The starting design was a helical minibinder of 73 residues that had no reliably predicted position on its target, the bacterial ascorbate-specific PTS system EIIA component. All structures and binding changes described here were computed, and none was measured in the laboratory.

Target sequence: MLLQDILDNHLTSYHTSFSTWQEAIQGCGETLIQEGFIDERYVEAIIQCVTEYGPYIVLVKDVAMPHSTLGAEGVYKTGIGFMKVETPVVFDEHDREKDARLFFTLAAVNSDQHLENMMQLSELLMNEEIVRDLLEVQNDDDLRKVIEKYN

Starting binder sequence: MKKLIKKFKKVKKKASKDNPKDPFKLFRKAYKEAIKLEKKEDPEEARELERFADAVFAEFIRALRKEKRKRRR

Modelled complex:
């Protein structure tokens, strides 16, 4: 189960708010850096992509999928990180449908593993009830309850 | 860019038309085939196609959610 793998790999984080979306992207990369999945180059590449192409990473309302489209530089292991933010992160003041509170950061060493990450995430995100419950999670204990409920 | 987008849409439409019993398998097949074709011809355009496919992915999830809501009713 994707959520259990994220928890077991120590790739969860929880925040009240960020001042900017750039800081939110830096935040969503912190555990991935700590656990050796990526380095700071990958985080900077994500910020560059969003700056240049707009908030393409906002997948559906409340959910962002941070990832770089500039290749896999700075990625050492394939995995997915999870970050919850209590205050919505605003990517575009003129389009609040792009606000996000759930961040699934995708790290992949190649295109095939990136697609597999996307497919795993899609299986989770198609269940709107799980997404609704994830919006209420504030710590790993809350996340464990969500995992147990949907097992 | 326009040529690459047309290739992806053509592969996606063909896969849906043939037998759309499992929309995840159909999207995966279309994505992989489109990227494979572009990587063989032009690796730089393949990365651009990956960016486009990521953008279309959101539409795919929204469609699956909509179908799930209809079946629950």
């Amino acid at each position: 189960m994707l959520l259990q793998d994220i928890l077991d790999n120590h790739l969860t984080s929880y925040h009240t708010s960020f001042s900017t979306w750039q800081e939110a992207i830096q935040g969503c990369g912190e555990t991935l850096i700590q656990e050796g999945f990526i380095d700071e180059r990958y985080v900077e590449a994500i910020i560059q992509c969003v700056t240049e192409y707009g908030p393409y990473i906002v997948l559906v309302k409340d959910v962002a999928m941070p990832h770089s489209t500039l290749g896999a530089e700075g990625v050492y292991k394939t995995g997915i990180g999870f970050m919850k933010v209590e205050t919505p992160v605003v990517f575009d003041e003129h389009d609040r449908e792009k606000d996000a509170r759930l961040f699934f950061t995708l790290a992949a060493v190649n295109s095939d593993q990136h697609l597999e990450n996307m497919m795993q995430l899609s299986e989770l995100l198609m269940n709107e009830e799980i997404v609704r419950d994830l919006l209420e999670v504030q710590n790993d204990d809350d996340l464990r309850k969500v995992i147990e409920k949907y097992n | 860019m326009k040529k690459l987008i047309k290739k992806f849409k053509k592969v996606k439409k063909k896969a849906s038309k043939d037998n759309p019993k499992d929309p995840f398998k159909l999207f995966r097949k279309a994505y992989k085939e489109a990227i494979k074709l572009e990587k063989k011809e032009d690796p730089e355009e393949a990365r651009e196609l990956e960016r486009f496919a990521d953008a279309v992915f959101a539409e795919f999830i929204r469609a699956l959610r909509k179908e799930k809501r209809k079946r629950r009713r």

Each design made one or two replacements in the best binder so far, called the baseline. The first, K32I/R51M, exchanged positive side chains on the binder's second and third helices for hydrophobic ones. Neither old residue had contacts that could be assigned. The design ranked about level with the start, and its placement was still uncertain, so the baseline was unchanged.

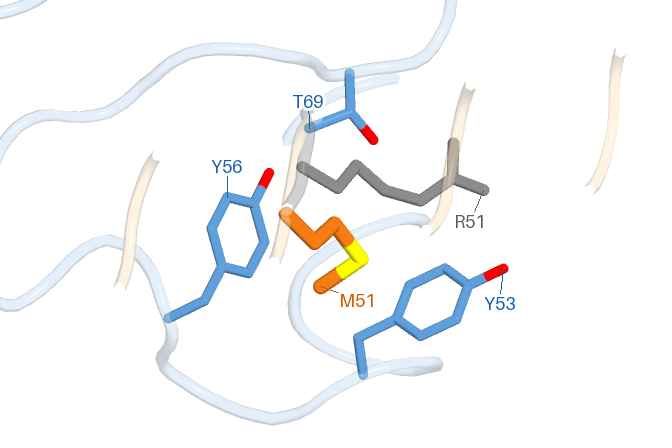
R51M near target Tyr53, Tyr56 and Thr69, with the old side chain in gray, the new one in orange and target residues in blue. These views use one predicted model apiece and draw its polar contacts as dashes; a bond that most other predictions lack is treated as absent in the text.

I61A shortened a hydrophobic side chain on the third helix, again one with no known partner. This design was predicted to bind more weakly and was dropped. With no dependable pose before or after, contacts could not explain the loss.

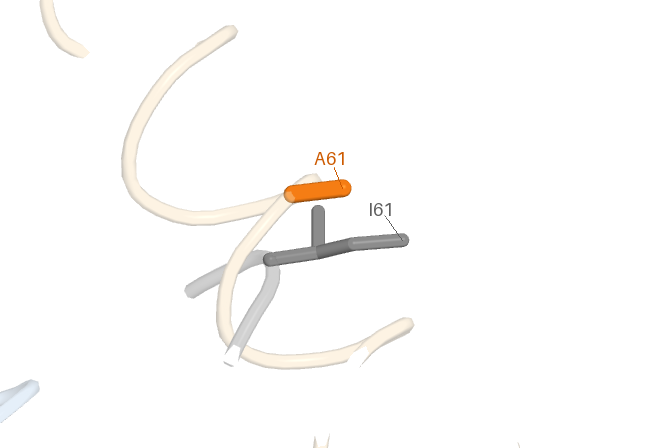
I61A, with the old binder laid onto the new pose and no target residue near enough to draw.

F57R/R65K put a charge in place of an aromatic ring and exchanged one basic residue for another, both on the still unplaced third helix. It ranked worse than the start and yielded no trustworthy pose, leaving the cause unresolved.

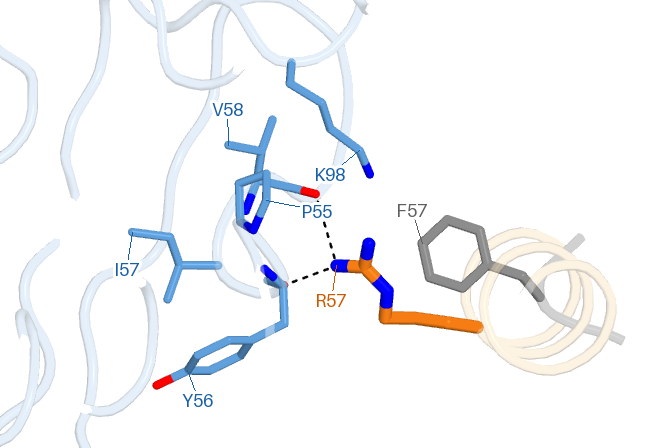
F57R, with the old binder laid onto the new pose, beside target Pro55, Tyr56, Ile57, Val58 and Lys98.

R51Q/F60L removed a charge and a ring from the same helix, at positions whose contacts were likewise undefined. The pair was expected to enhance affinity and became the baseline. The binder now adopted a definite pose, in which its Gln51 lay against target Tyr53 and its Leu60 made no consistent contact. Glutamine may have suited that surface better than arginine, although an indirect effect of Leu60 could not be excluded.

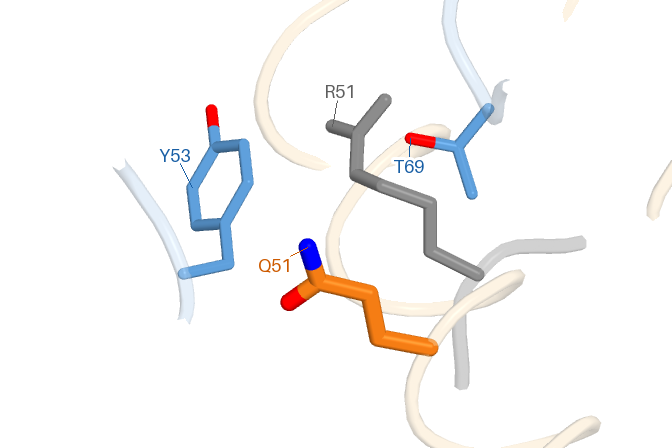
R51Q with target Tyr53 and Thr69.

F24Y/R69M altered binder Phe24, which rested on target Met119 and Ser122, and binder Arg69, which formed a salt bridge with target Glu128. The design ranked far worse and was discarded. It no longer had a reliable pose. A hydroxyl added to a largely nonpolar contact, the loss of a charge pair, or both could have been responsible.

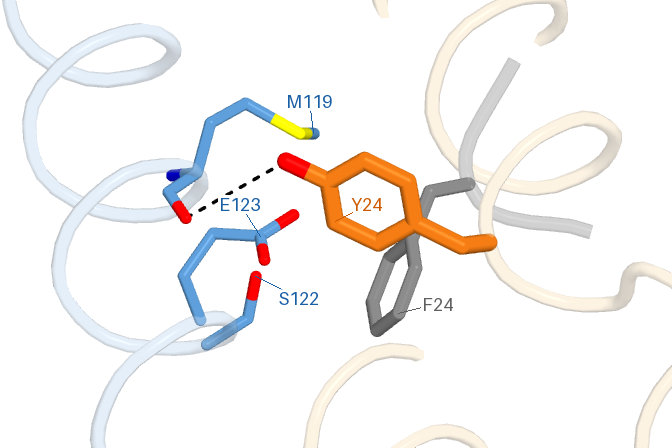
F24Y with target Met119, Ser122 and Glu123.

In F27N/R65K, the replaced Phe27 had nestled among target Leu115, Met118 and Met119, while Arg65 had touched target Glu128 and hydrogen-bonded to the backbone of Leu125. The result was expected to be a much weaker binder and was not kept. Its placement became uncertain. A small, polar asparagine was plausibly a poor match for the hydrophobic patch, though lysine may also have failed to reproduce arginine's hydrogen bonding.

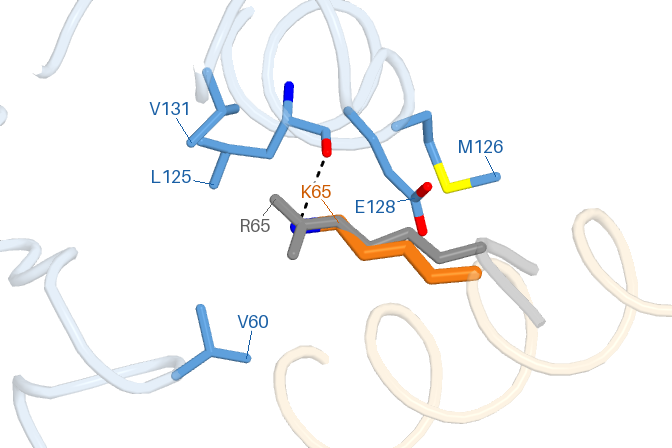
R65K with target Val60, Leu125, Met126, Glu128 and Val131.

K32R conserved the charge of a binder lysine that leaned on target Leu115. Predicted binding was essentially unchanged, and the baseline stood. The arginine kept that contact and added a salt bridge to target Glu116, while binder Ile61 came against target Ser122. Exposed charge pairs often gain little over their interactions with water, which may explain the absence of a benefit.

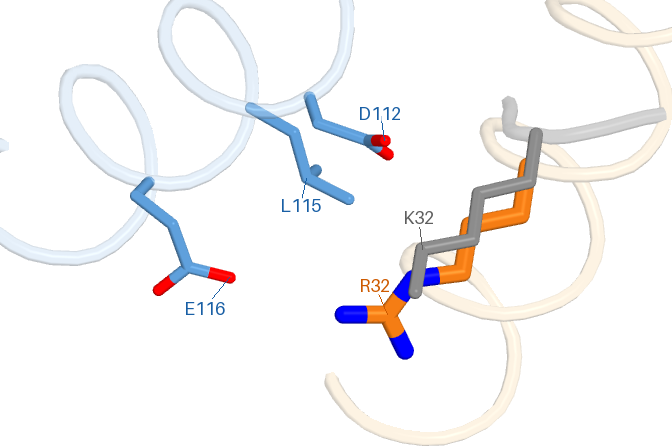
K32R with target Asp112, Leu115 and Glu116.

R62M/K68I replaced binder Arg62, which touched target Val60 and hydrogen-bonded to the backbone of Leu59, and binder Lys68, which grazed target Met126 and Asn127. The design ranked about the same and was not adopted. Met62 retained the Val60 contact without the hydrogen bond, and Ile68 only brushed Met126, suggesting that neither original charge was essential.

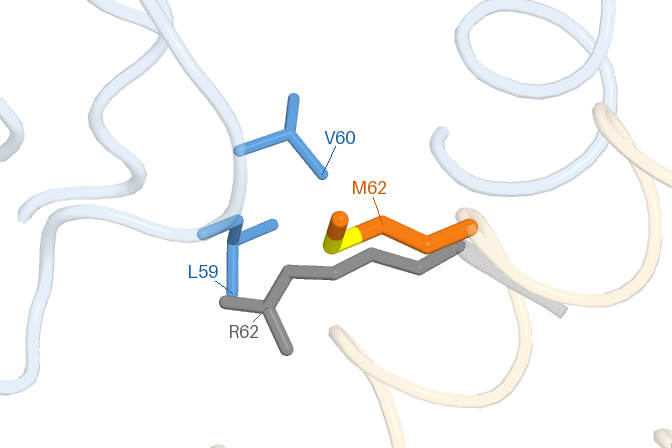
R62M with target Leu59 and Val60.

R47Q neutralized a binder arginine that hydrogen-bonded to target Tyr53 and lay across Thr69 and Leu70. The design was predicted to bind more tightly and was carried forward. Gln47 touched all of these residues and directed its hydrogen bond to Thr69. Elsewhere, binder Gln51 reached target Tyr56, and binder Arg28 lost a salt bridge with target Glu116. The shorter amide probably let this part of the helix settle more snugly.

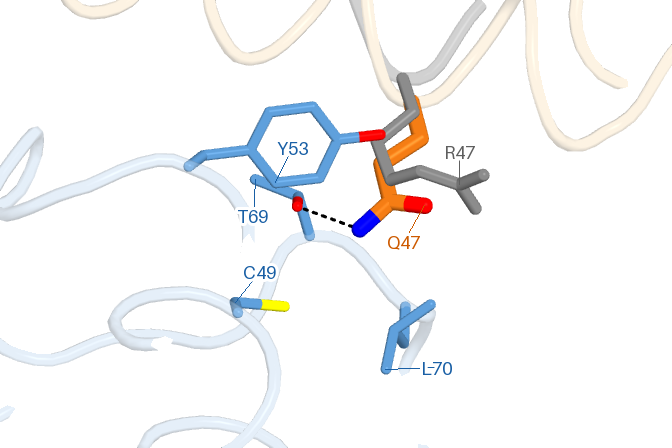
R47Q with target Cys49, Tyr53, Thr69 and Leu70.

F24T/L64W shrank the binder residue resting on target Met119 and Ser122 and enlarged the one resting on target Met126. The combination was expected to hurt binding severely and was rejected. No dependable pose remained. Lost packing at position 24 and crowding at position 64 were both possible causes.

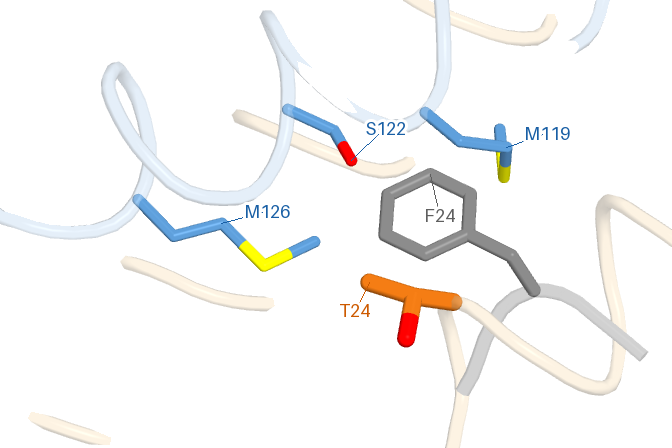
F24T with target Met119, Ser122 and Met126.

K40E/E50M reversed the charge of binder Lys40, which had no persistent partner on the target, and replaced binder Glu50, which lay against target Thr69. This design ranked better and became the baseline. Glu40 still had no steady contact, and Met50 only skimmed target Ser111. Binder Phe24 gained target Met126, whereas binder Gln47 and Gln51 lost target Leu70 and Tyr56, respectively. These mixed shifts did not clearly explain the gain or assign it to either replacement.

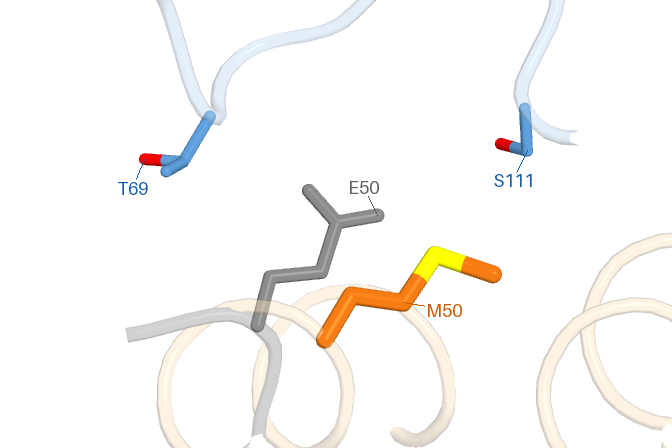
E50M with target Thr69 and Ser111.

R28N shortened a binder arginine that lay along target Met119. It was expected to reduce affinity sharply, so arginine was retained. Asn28 made only glancing contact with target Leu115 and Met119, and binder Arg72 came close to the similarly charged target Arg132. Since Arg28 had no salt bridge in this baseline, its value probably lay in the packing of its long side chain.

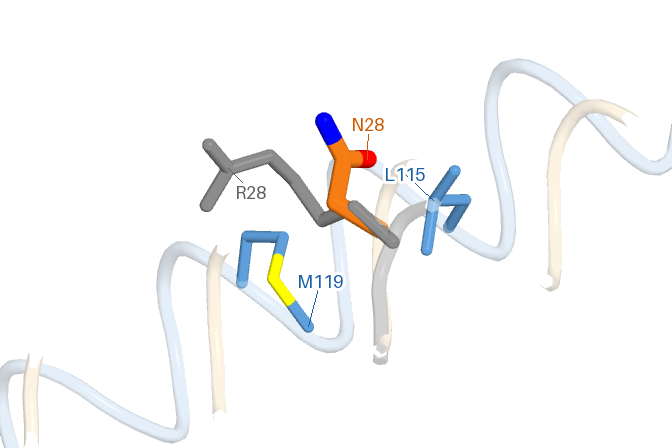
R28N with target Leu115 and Met119.

F27W/Y31F changed neighboring aromatic residues on the binder's second helix. Both had touched target Leu115 and Met118, and Phe27 had also reached Met119. The design ranked far worse and was set aside. Trp27 kept the same partners, while Phe31 touched only Leu115, as might happen if the larger ring displaced its neighbor.

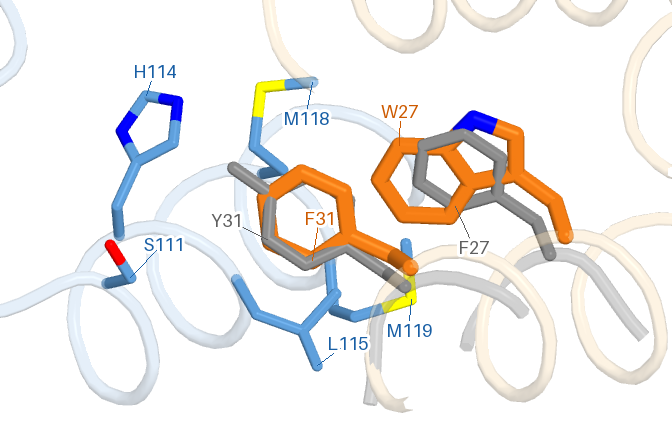
F27W/Y31F with target Ser111, His114, Leu115, Met118 and Met119.

F27W was then made alone, in the same contact with target Leu115, Met118 and Met119. It was predicted to bind far more weakly, and Phe27 stayed. Although tryptophan preserved those partners, binder Tyr31 lost target Met118 and binder Phe57 lost target Met119. This replacement was therefore sufficient for a large predicted loss, most likely because the bulky indole held the surrounding rings off the target.

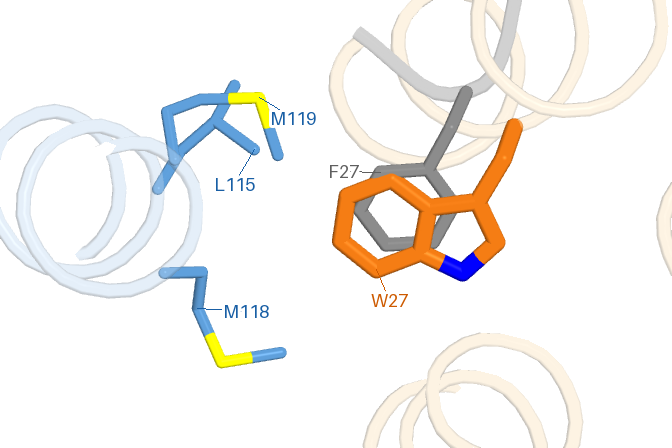
F27W with target Leu115, Met118 and Met119.

F24S removed the binder ring that spanned target Met119, Ser122 and Met126. The design was expected to be a far weaker binder and was dropped. Ser24 scarcely reached Met119, and binder Phe57 also lost that residue. The salt bridge from binder Arg28 to target Glu116 returned, but apparently could not make up for the missing hydrophobic cover.

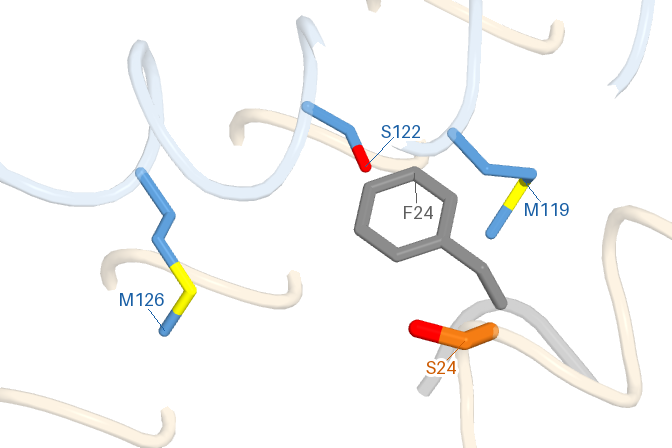
F24S with target Met119, Ser122 and Met126.

Y31F/D54S took the hydroxyl from binder Tyr31, which sat on target Leu115 and Met118, and the charge from binder Asp54, which lay against target His67 and hydrogen-bonded to it. The pair was expected to help and was kept. Phe31 held both contacts, and Ser54 preserved the hydrogen bond. Binder Gln47, Met50 and Gln51 also gained contact with target Leu70, Thr69 and Tyr56, respectively. The smaller serine may have let the helix approach these loops, and phenylalanine may have suited the nonpolar patch, but neither replacement was tested alone.

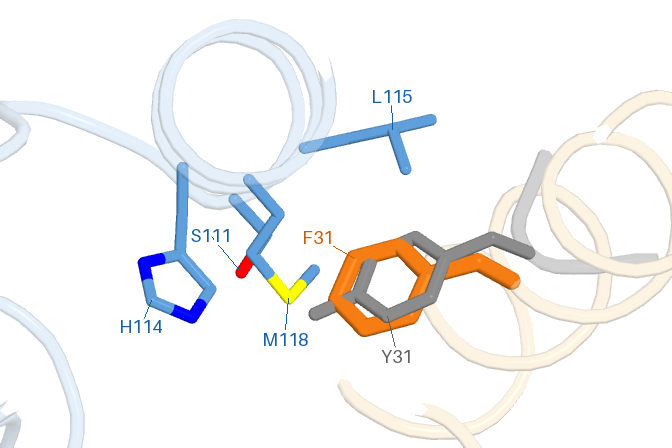
Y31F with target Ser111, His114, Leu115 and Met118.

This last design, Y31F/K40E/R47Q/E50M/R51Q/D54S/F60L relative to the start, was the best overall. It ranked far better than the starting binder and had a confidently predicted interface.

Final binder sequence: MKKLIKKFKKVKKKASKDNPKDPFKLFRKAFKEAIKLEKEEDPEEAQELMQFASAVFAELIRALRKEKRKRRR

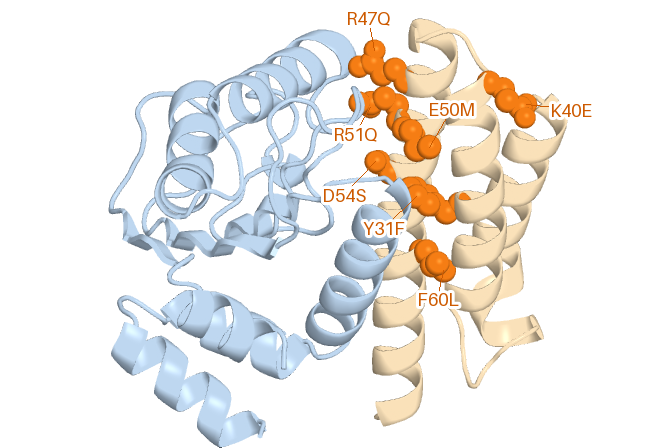
The final complex, with the target in pale blue, the binder in pale orange and side chains that differ from the start as orange spheres.

Taken together, the predictions favored closely fitted hydrophobic cover over target Leu115, Met118, Met119 and Ser122. The binder supplied it through phenylalanines at positions 24, 27, 31 and 57, supported by Ile61 and the long side chain of Arg28. Facing target Tyr53, Tyr56, His67 and Thr69, the predictions favored uncharged binder residues: glutamine at 47 and 51, methionine at 50 and serine at 54, although only Gln47 was tested in isolation. At the other end of the interface, binder Leu64 covered target Met126, and binder Arg65, Arg69 and Arg72 paired with target Glu128 or Glu129. Designs that replaced Leu64, Arg65 or Arg69 ranked worse, but each also carried another replacement.

The changes most clearly disfavored were small polar residues at binder positions 24 and 28 and a larger ring at 27. A salt bridge to target Glu116 brought no evident predicted benefit and did not compensate for lost packing.